Side-chain swaps in a two-helix minibinder against a rhodanese domain-containing protein

A tryptophan in a loop near the end of the chain is the most distinctive residue at this site on the rhodanese domain-containing protein from Halobacteriovorax. Around it lie other loop residues and two helical stretches that offer a methionine, serines, a tyrosine and basic side chains. The binder studied here was a 75-residue helical minibinder. Its structures, like every statement about how well it binds, were computed and not measured.

Target sequence: MKTILIMISLVLLQSCFAPSKAQNKLQIVKSMGESTAKQFPTVKHLSIEDFEKLEASKYVLVDVRSAPERRVSMLPNAISKSEFEENPSKYQNKTIVTYCTIGYRSSKYAIKLQDKGLKVFSLKESILGWAVREKPLYIEGKETRKVHIYSDAWNFLPEGYTGVYK

Starting binder sequence: NSEEKYQKMKKKLVDVAMGFVELMKDDEPIDDEIIDEIIGMTKDAFKDEAKQQGVDPDKVAKDAKKELRKKVKKL

Computed backbone of the complex, before any changes:
């Protein structure tokens, strides 16, 4: 009886002082984003916070993910990699910001663009960093809270957001 | 217990690492060099959580690498 009460009290105290589930997911996404960025030391990595300070007229946001991933949701005003490549001169006076799921594919593409002498950043943490901060996502002009993920192990999404595996 | 925590951490590393395999497999072959890169990123991302659970990050990542290699062979 007393031992059970002490164990229950300790659990309650730990819960009162423990980080929330939302804070743990944010820290995991930050850690994954940072660990991914470290693999690309020659790439210029842009934080989501610094990205939000850019004037919209001065950048182009490029989603380098596959069509099935893009059909679930995209960041606001993003274009596909194929749309960017159809007419790159349209964006010649803009800063290019690439993104993917966590920053891996967007960093690899950023290297290709940097090698061509273009001004490019890879968005650190990418769509997972965007979603874990509860920022709006879109598909065909409509707001959505769905995000493509690869499995339940990649579900670092906050409450109200839904991971899609297809 | 400590063995249960170890096995949970290993499974988490393997499952997250398979997500990196999925995002990369259509663009490049998944050879041993790429497996090392994936394991390195996954270990770094979860090393603090592993330490908090009393799990050696280097040891568990080495075991996760063996399991990842087996899963990649079955693709």

In the starting model, the tryptophan, W154 of the target, met two residues of the binder's first helix: V16, which also gave it a backbone hydrogen bond, and F20, which reached the target's M32 and I102 as well. Further along that helix, L23 lay against the target's Y104, R105 and Y150, and M24 against Y104. In the loop that follows, E28 paired with the target's K108. The second helix placed E37 and M41 near the target's Q39 and Y104, A45 beside S31, M32 and S35, and F46 against I28 and F156. Each variant below was compared with the best design so far.

The first variant carried V16A and E28D. With these swaps, the hold of the binder on the target was predicted to loosen, and neither was kept. A16 retained the backbone hydrogen bond to the target's W154 but no longer packed against its ring. D28 still paired with K108 and added a hydrogen bond to Y104. The smaller alanine probably left the tryptophan less well covered, though the two swaps were not separated.

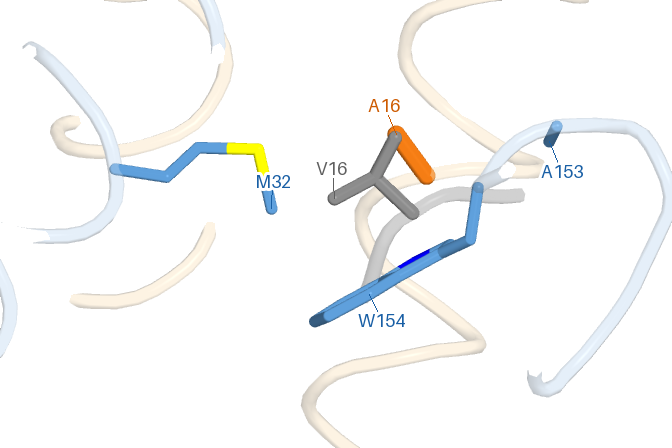
Close-up of V16A, with the old side chain in gray, the new one in orange and the target's M32, A153 and W154 in blue. Each close-up shows one of several predicted models, with close polar atoms joined by dashes; the text follows the consensus of the predictions, so the two can differ.

The next variant combined F20L and D44L. Given these swaps, the binder would likely bind the target much worse, so the best design so far stood. F20 had touched the target's M32, I102 and W154, whereas L20 kept only W154. At position 44, packing against S35 gave way to faint contact with S31 and S35. Leucine lacks the broad aromatic face of phenylalanine, which may explain part of the loss, but D44L could also have contributed.

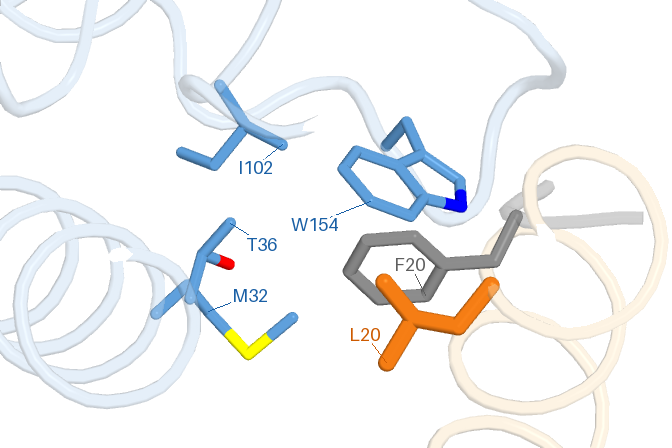
Close-up of F20L, with the target's M32, T36, I102 and W154.

E37L was made alone. Against the target, it was predicted to make for a better binder, and it was carried forward. E37 had packed on Q39 and Y104 of the target and hydrogen-bonded to Y104. L37 gave up the hydrogen bond but kept both packing contacts, while D44 elsewhere on the binder gained a salt bridge with the target's K38. A nonpolar side chain probably suits the space beside the tyrosine ring better than a charged one.

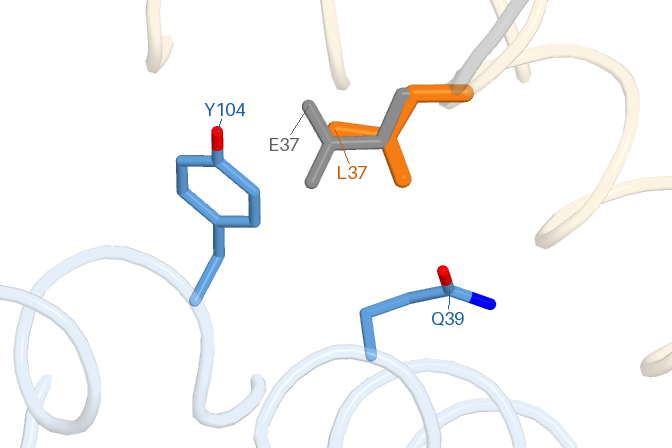
Close-up of E37L, with the target's Q39 and Y104.

G19S and E49D were then tried together. Their predicted effect on binding was strongly negative, and both were dropped. G19 had only grazed the target's Y150 and W154; S19 packed on both and hydrogen-bonded to W154. At the same time, V16 lost its backbone hydrogen bond to W154, and F20 lost M32. D49, like E49, sat at the edge of the interface. One inference is that even a small side chain at position 19 crowds the helix where it passes the tryptophan.

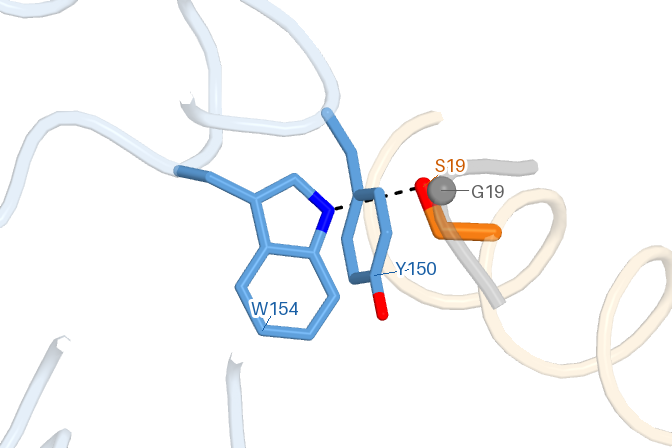
Close-up of G19S, with the target's Y150 and W154.

The following variant held L23I and A45M. With them, the binder's hold on the target was expected to loosen greatly, and the best design so far was unchanged. I23 kept the target's Y104, R105 and Y150 and added W154, so its own contacts show no deficit. M45 still packed on M32 but lost S31 and the backbone hydrogen bond to S35, and M41 moved off Y104. The bulk of methionine at position 45 is the likelier problem, although this pairing cannot prove it.

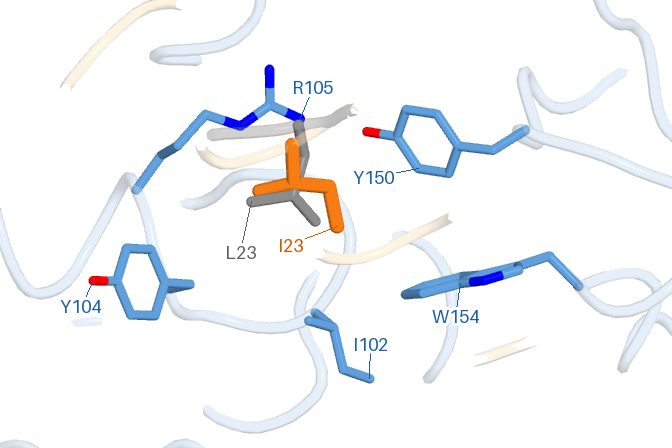
Close-up of L23I, with the target's I102, Y104, R105, Y150 and W154.

M24Q came with E49L. A binder given these swaps would likely bind the target better, and both were carried forward. Q24 continued to pack on the target's Y104 and added a hydrogen bond to Q39, while L49 made only faint contact with N24 and I28. Elsewhere, K12 gained a hydrogen bond to the backbone of the target's A153, but E28 lost its pairing with K108. A polar side chain that can both lie along the tyrosine and bond to Q39 plausibly helped; the share due to E49L is unknown.

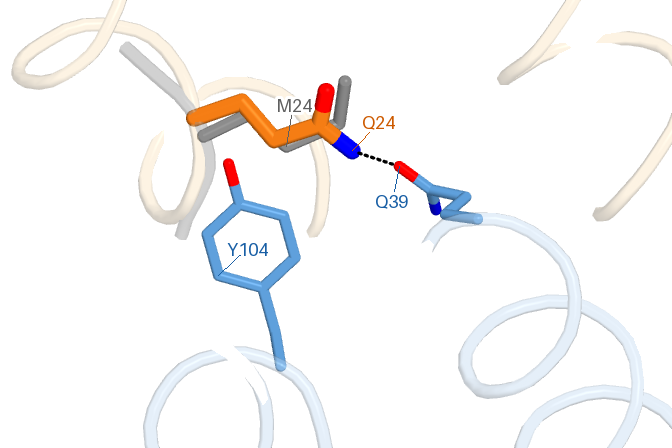
Close-up of M24Q, with the old binder laid onto the new pose and the target's Q39 and Y104.

E22D and E28V were tested next. Against the target, they were predicted to make for a worse binder, and neither was kept. In this pose, neither position had a steady contact with the target before or after the change, and the one gain was D27 packing on K108. The contacts therefore do not account for the result. Losing a negative charge at position 28, in the neighborhood of the basic K108, is one possible cause.

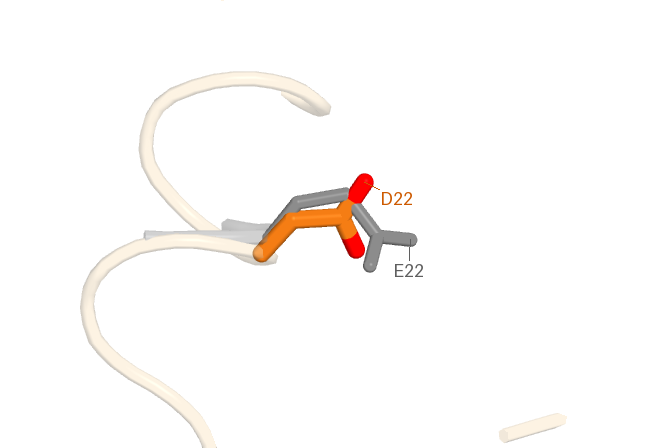
Close-up of E22D, with no target residue close enough to be drawn.

Another variant paired F20V with L49M. Its predicted effect on binding was strongly negative, and the best design so far was retained. F20 had packed on the target's M32 and W154, but the model of this variant settled on no reliable placement against the target, so new contacts cannot be read from it. Valine is much smaller than phenylalanine and has no ring, which may have weakened the anchor at W154. L49M was not tested separately.

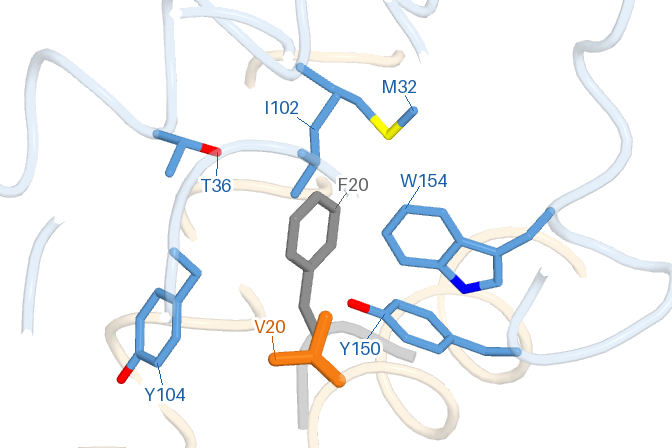
Close-up of F20V, with the target's M32, T36, I102, Y104, Y150 and W154.

L13I and I34R followed. With these swaps, the hold of the binder on the target was predicted to tighten, and both were carried forward. Position 13 had no steady contact with the target in either form. I34 had none either, but R34 formed a hydrogen bond to the target's Q39. E28 also regained its salt bridge with K108, while D27 exchanged its polar contacts with Y104 and K108 for packing on K108. The long, polar arginine offers the most direct explanation, though the gain belongs to the pair.

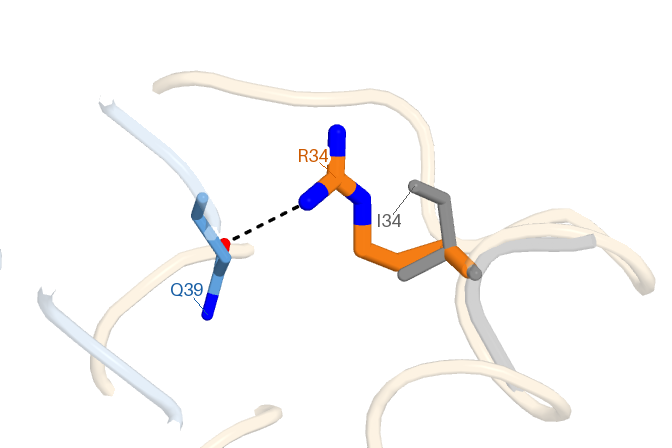
Close-up of I34R, with the target's Q39.

The next variant had D15Y and A45Q. It would likely bind the target much worse, and neither swap was kept. Y15 lightly touched A153 and W154 of the target, where D15 had touched S151 and A153. At position 45, a backbone hydrogen bond to S31 was replaced by side-chain packing on S31 and M32 and a hydrogen bond to S35. The contacts of E28 with K108, and of R34 and L37 with Q39, disappeared. The larger glutamine may have pushed the second helix away, costing more than it added.

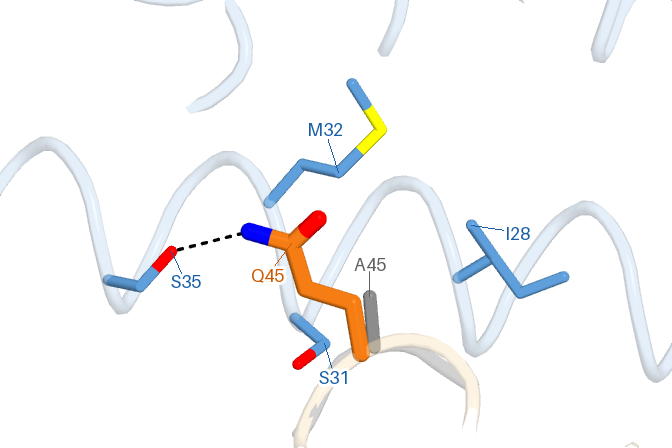
Close-up of A45Q, with the target's I28, S31, M32 and S35.

G19L and F20Y were introduced together. Against the target, they were computed to make for a worse binder and were set aside. L19 packed on the target's Y150 and W154. Y20 stayed on W154 and gained a hydrogen bond to T36, but lost M32. V16 again lost its backbone hydrogen bond to W154, and E28 its salt bridge with K108. Added bulk at position 19 probably disturbed the helix there, while the extra hydroxyl of tyrosine did not make up for the losses.

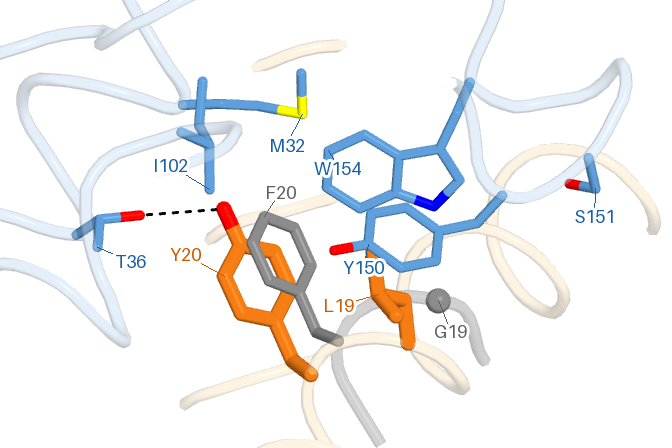
Close-up of F20Y and G19L, with the target's M32, T36, I102, Y150, S151 and W154.

A45F was made alone. Its predicted effect on binding was strongly negative, and the best design so far kept its alanine. F45 packed on S31, M32 and S35 of the target, more side-chain contact than A45 had made, yet the backbone hydrogen bond to S31 was lost. L23 also came away from Y104, and M41 from T36. With no second swap involved, the likeliest reading is that a large ring does not fit where the helix runs close to the target.

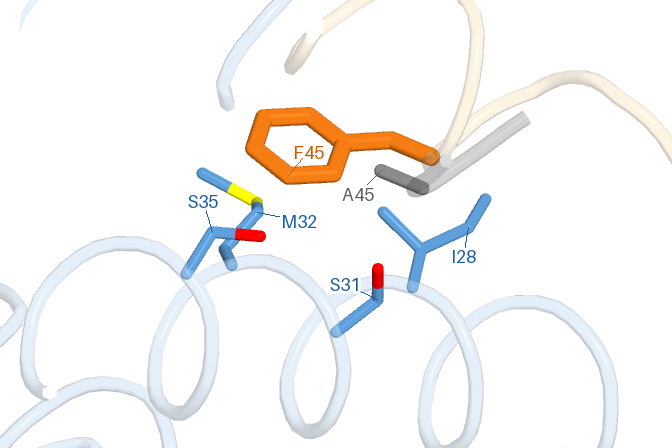
Close-up of A45F, with the target's I28, S31, M32 and S35.

E28D returned, now with M41L. The hold on the target was predicted to loosen, and neither swap was adopted. D28 kept the salt bridge with K108 and gained a hydrogen bond to Y104. M41 had packed on the target's S35 and T36, whereas L41 only grazed S35 and Q39. The shorter leucine probably filled this spot less well, but a cost from E28D cannot be excluded.

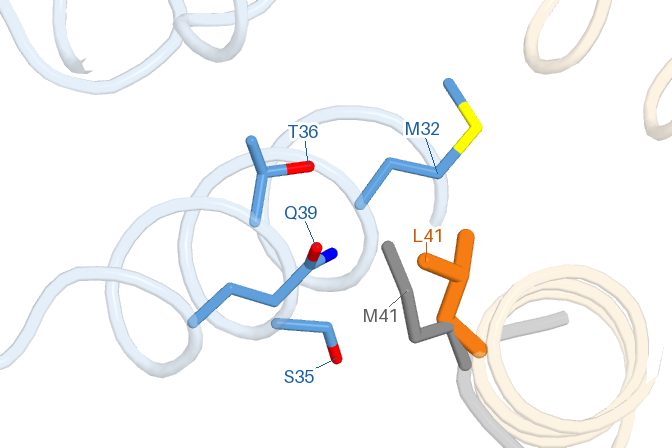
Close-up of M41L, with the target's M32, S35, T36 and Q39.

D27V and E28Y changed two neighboring acids. A binder with both would likely bind the target worse, and they were not carried forward. V27 still packed on the target's K108, as D27 had, but Y28 had no steady contact in place of the salt bridge from E28. Removing two negative charges beside a lysine is a reasonable explanation, without showing which mattered more.

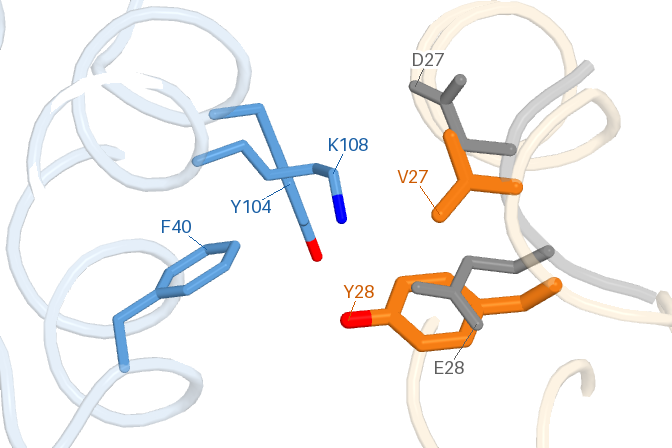
Close-up of E28Y and D27V, with the target's F40, Y104 and K108.

E22R was tried alone. Against the target, it was predicted to make for an essentially unchanged binder, so the best design so far stayed in place. E22 had brushed Y150 of the target; R22 brushed Y150 and S151. Reversing the charge probably mattered little because the side chain sits at the margin of the interface.

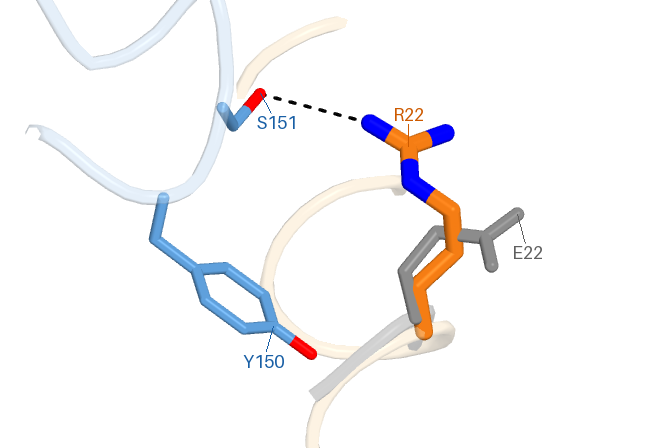
Close-up of E22R, with the target's Y150 and S151.

D15R and M41N were combined. Their predicted effect on binding was about neutral, and neither was carried forward. R15 formed a salt bridge with the target's D152 and packed on A153, where D15 had made only light contact. N41 kept S35 but lost T36. The new charge pairing may have offset weaker packing by the shorter asparagine, though the separate contributions are unknown.

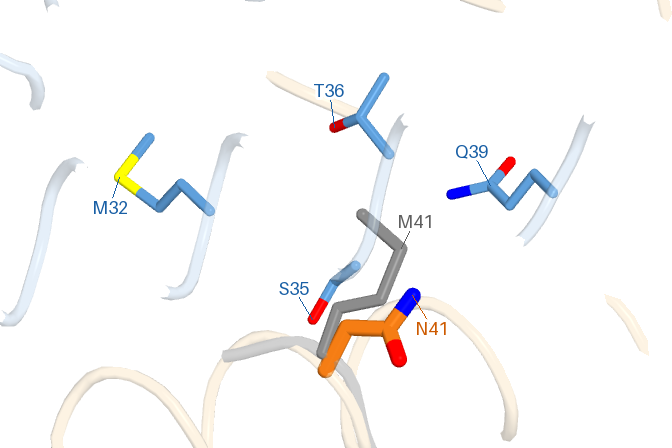
Close-up of M41N, with the target's M32, S35, T36 and Q39.

The next swaps were F20K and E22V. With them, the binder's hold on the target was expected to loosen, and both were dropped. K20 still lay against the target's W154 but no longer reached M32, and V22 lost the light contact with Y150. A flexible, charged lysine is probably a poor stand-in for an aromatic ring in this largely nonpolar spot, although E22V was changed too.

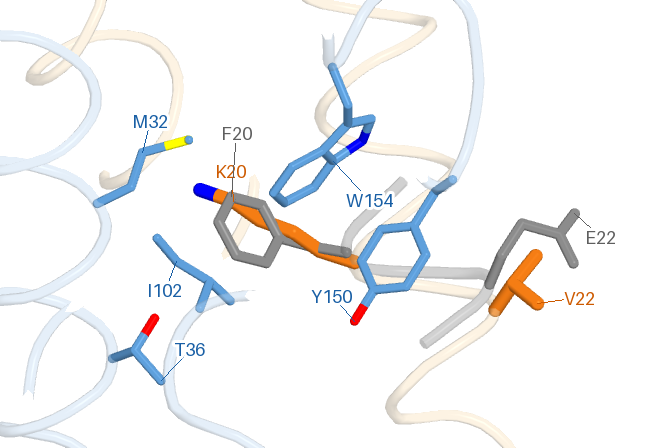
Close-up of F20K and E22V, with the target's M32, T36, I102, Y150 and W154.

L23N was made alone. The binder would likely bind the target no differently, and L23 was retained. The leucine had packed on Y104, R105, Y150 and W154 of the target. N23 packed only on Y150 but hydrogen-bonded to both Y150 and R105, and E28 gained a hydrogen bond to Y104. New polar contacts apparently compensated for the lost nonpolar ones.

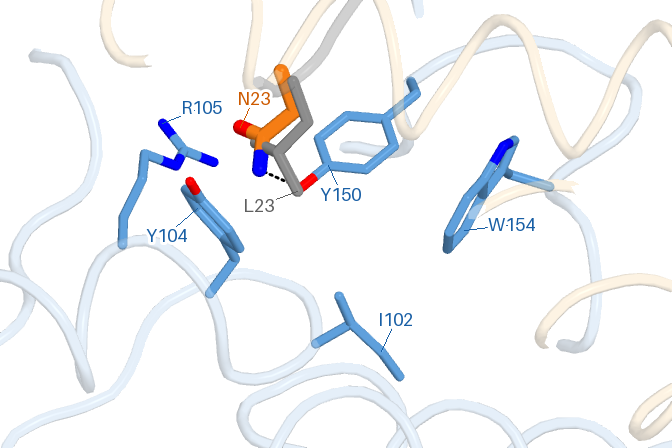
Close-up of L23N, with the target's I102, Y104, R105, Y150 and W154.

The best design overall was therefore the one carrying E37L, M24Q, E49L, L13I and I34R, predicted to bind far better than the starting binder.

Final binder sequence: NSEEKYQKMKKKIVDVAMGFVELQKDDEPIDDERIDLIIGMTKDAFKDLAKQQGVDPDKVAKDAKKELRKKVKKL

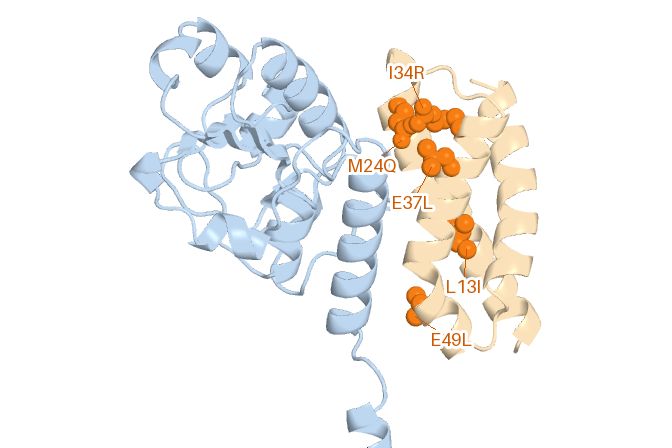
The whole final complex, with the target in pale blue, the binder in pale orange and the side chains that differ from the start as orange spheres.

For this target, the predictions favor a first helix that covers W154 with nonpolar side chains. Phenylalanine at position 20 is the clearest preference: leucine, valine, tyrosine and lysine all fared worse there, though each came with another swap. Valine at 16 appears preferable to alanine, and glycine at 19 to serine or leucine, with the same reservation. Position 23 is more tolerant, since asparagine matched leucine when tested alone.

Near K108, the predictions favor keeping acids at 27 and 28. Every variant that altered 28 did worse, even when aspartate preserved the salt bridge, but none changed it alone. On the second helix, leucine at 37 was favored over glutamate in a direct comparison. Glutamine at 24 and arginine at 34, both able to hydrogen-bond to Q39, belonged to improved pairs. Position 45 calls for a small residue: phenylalanine alone was strongly unfavorable, and the variants with methionine or glutamine there also fell far behind. Methionine at 41 is a reasonable default, but the evidence there is mixed. At the margin, position 22 accepted a reversed charge.

The main things to avoid are bulk where the helices run close to the target, loss of the aromatic ring at 20, and loss of negative charge near K108. A higher number of contacts was not a dependable guide: serine at 19 and phenylalanine at 45 both touched more of the target, yet their variants were predicted to bind much worse.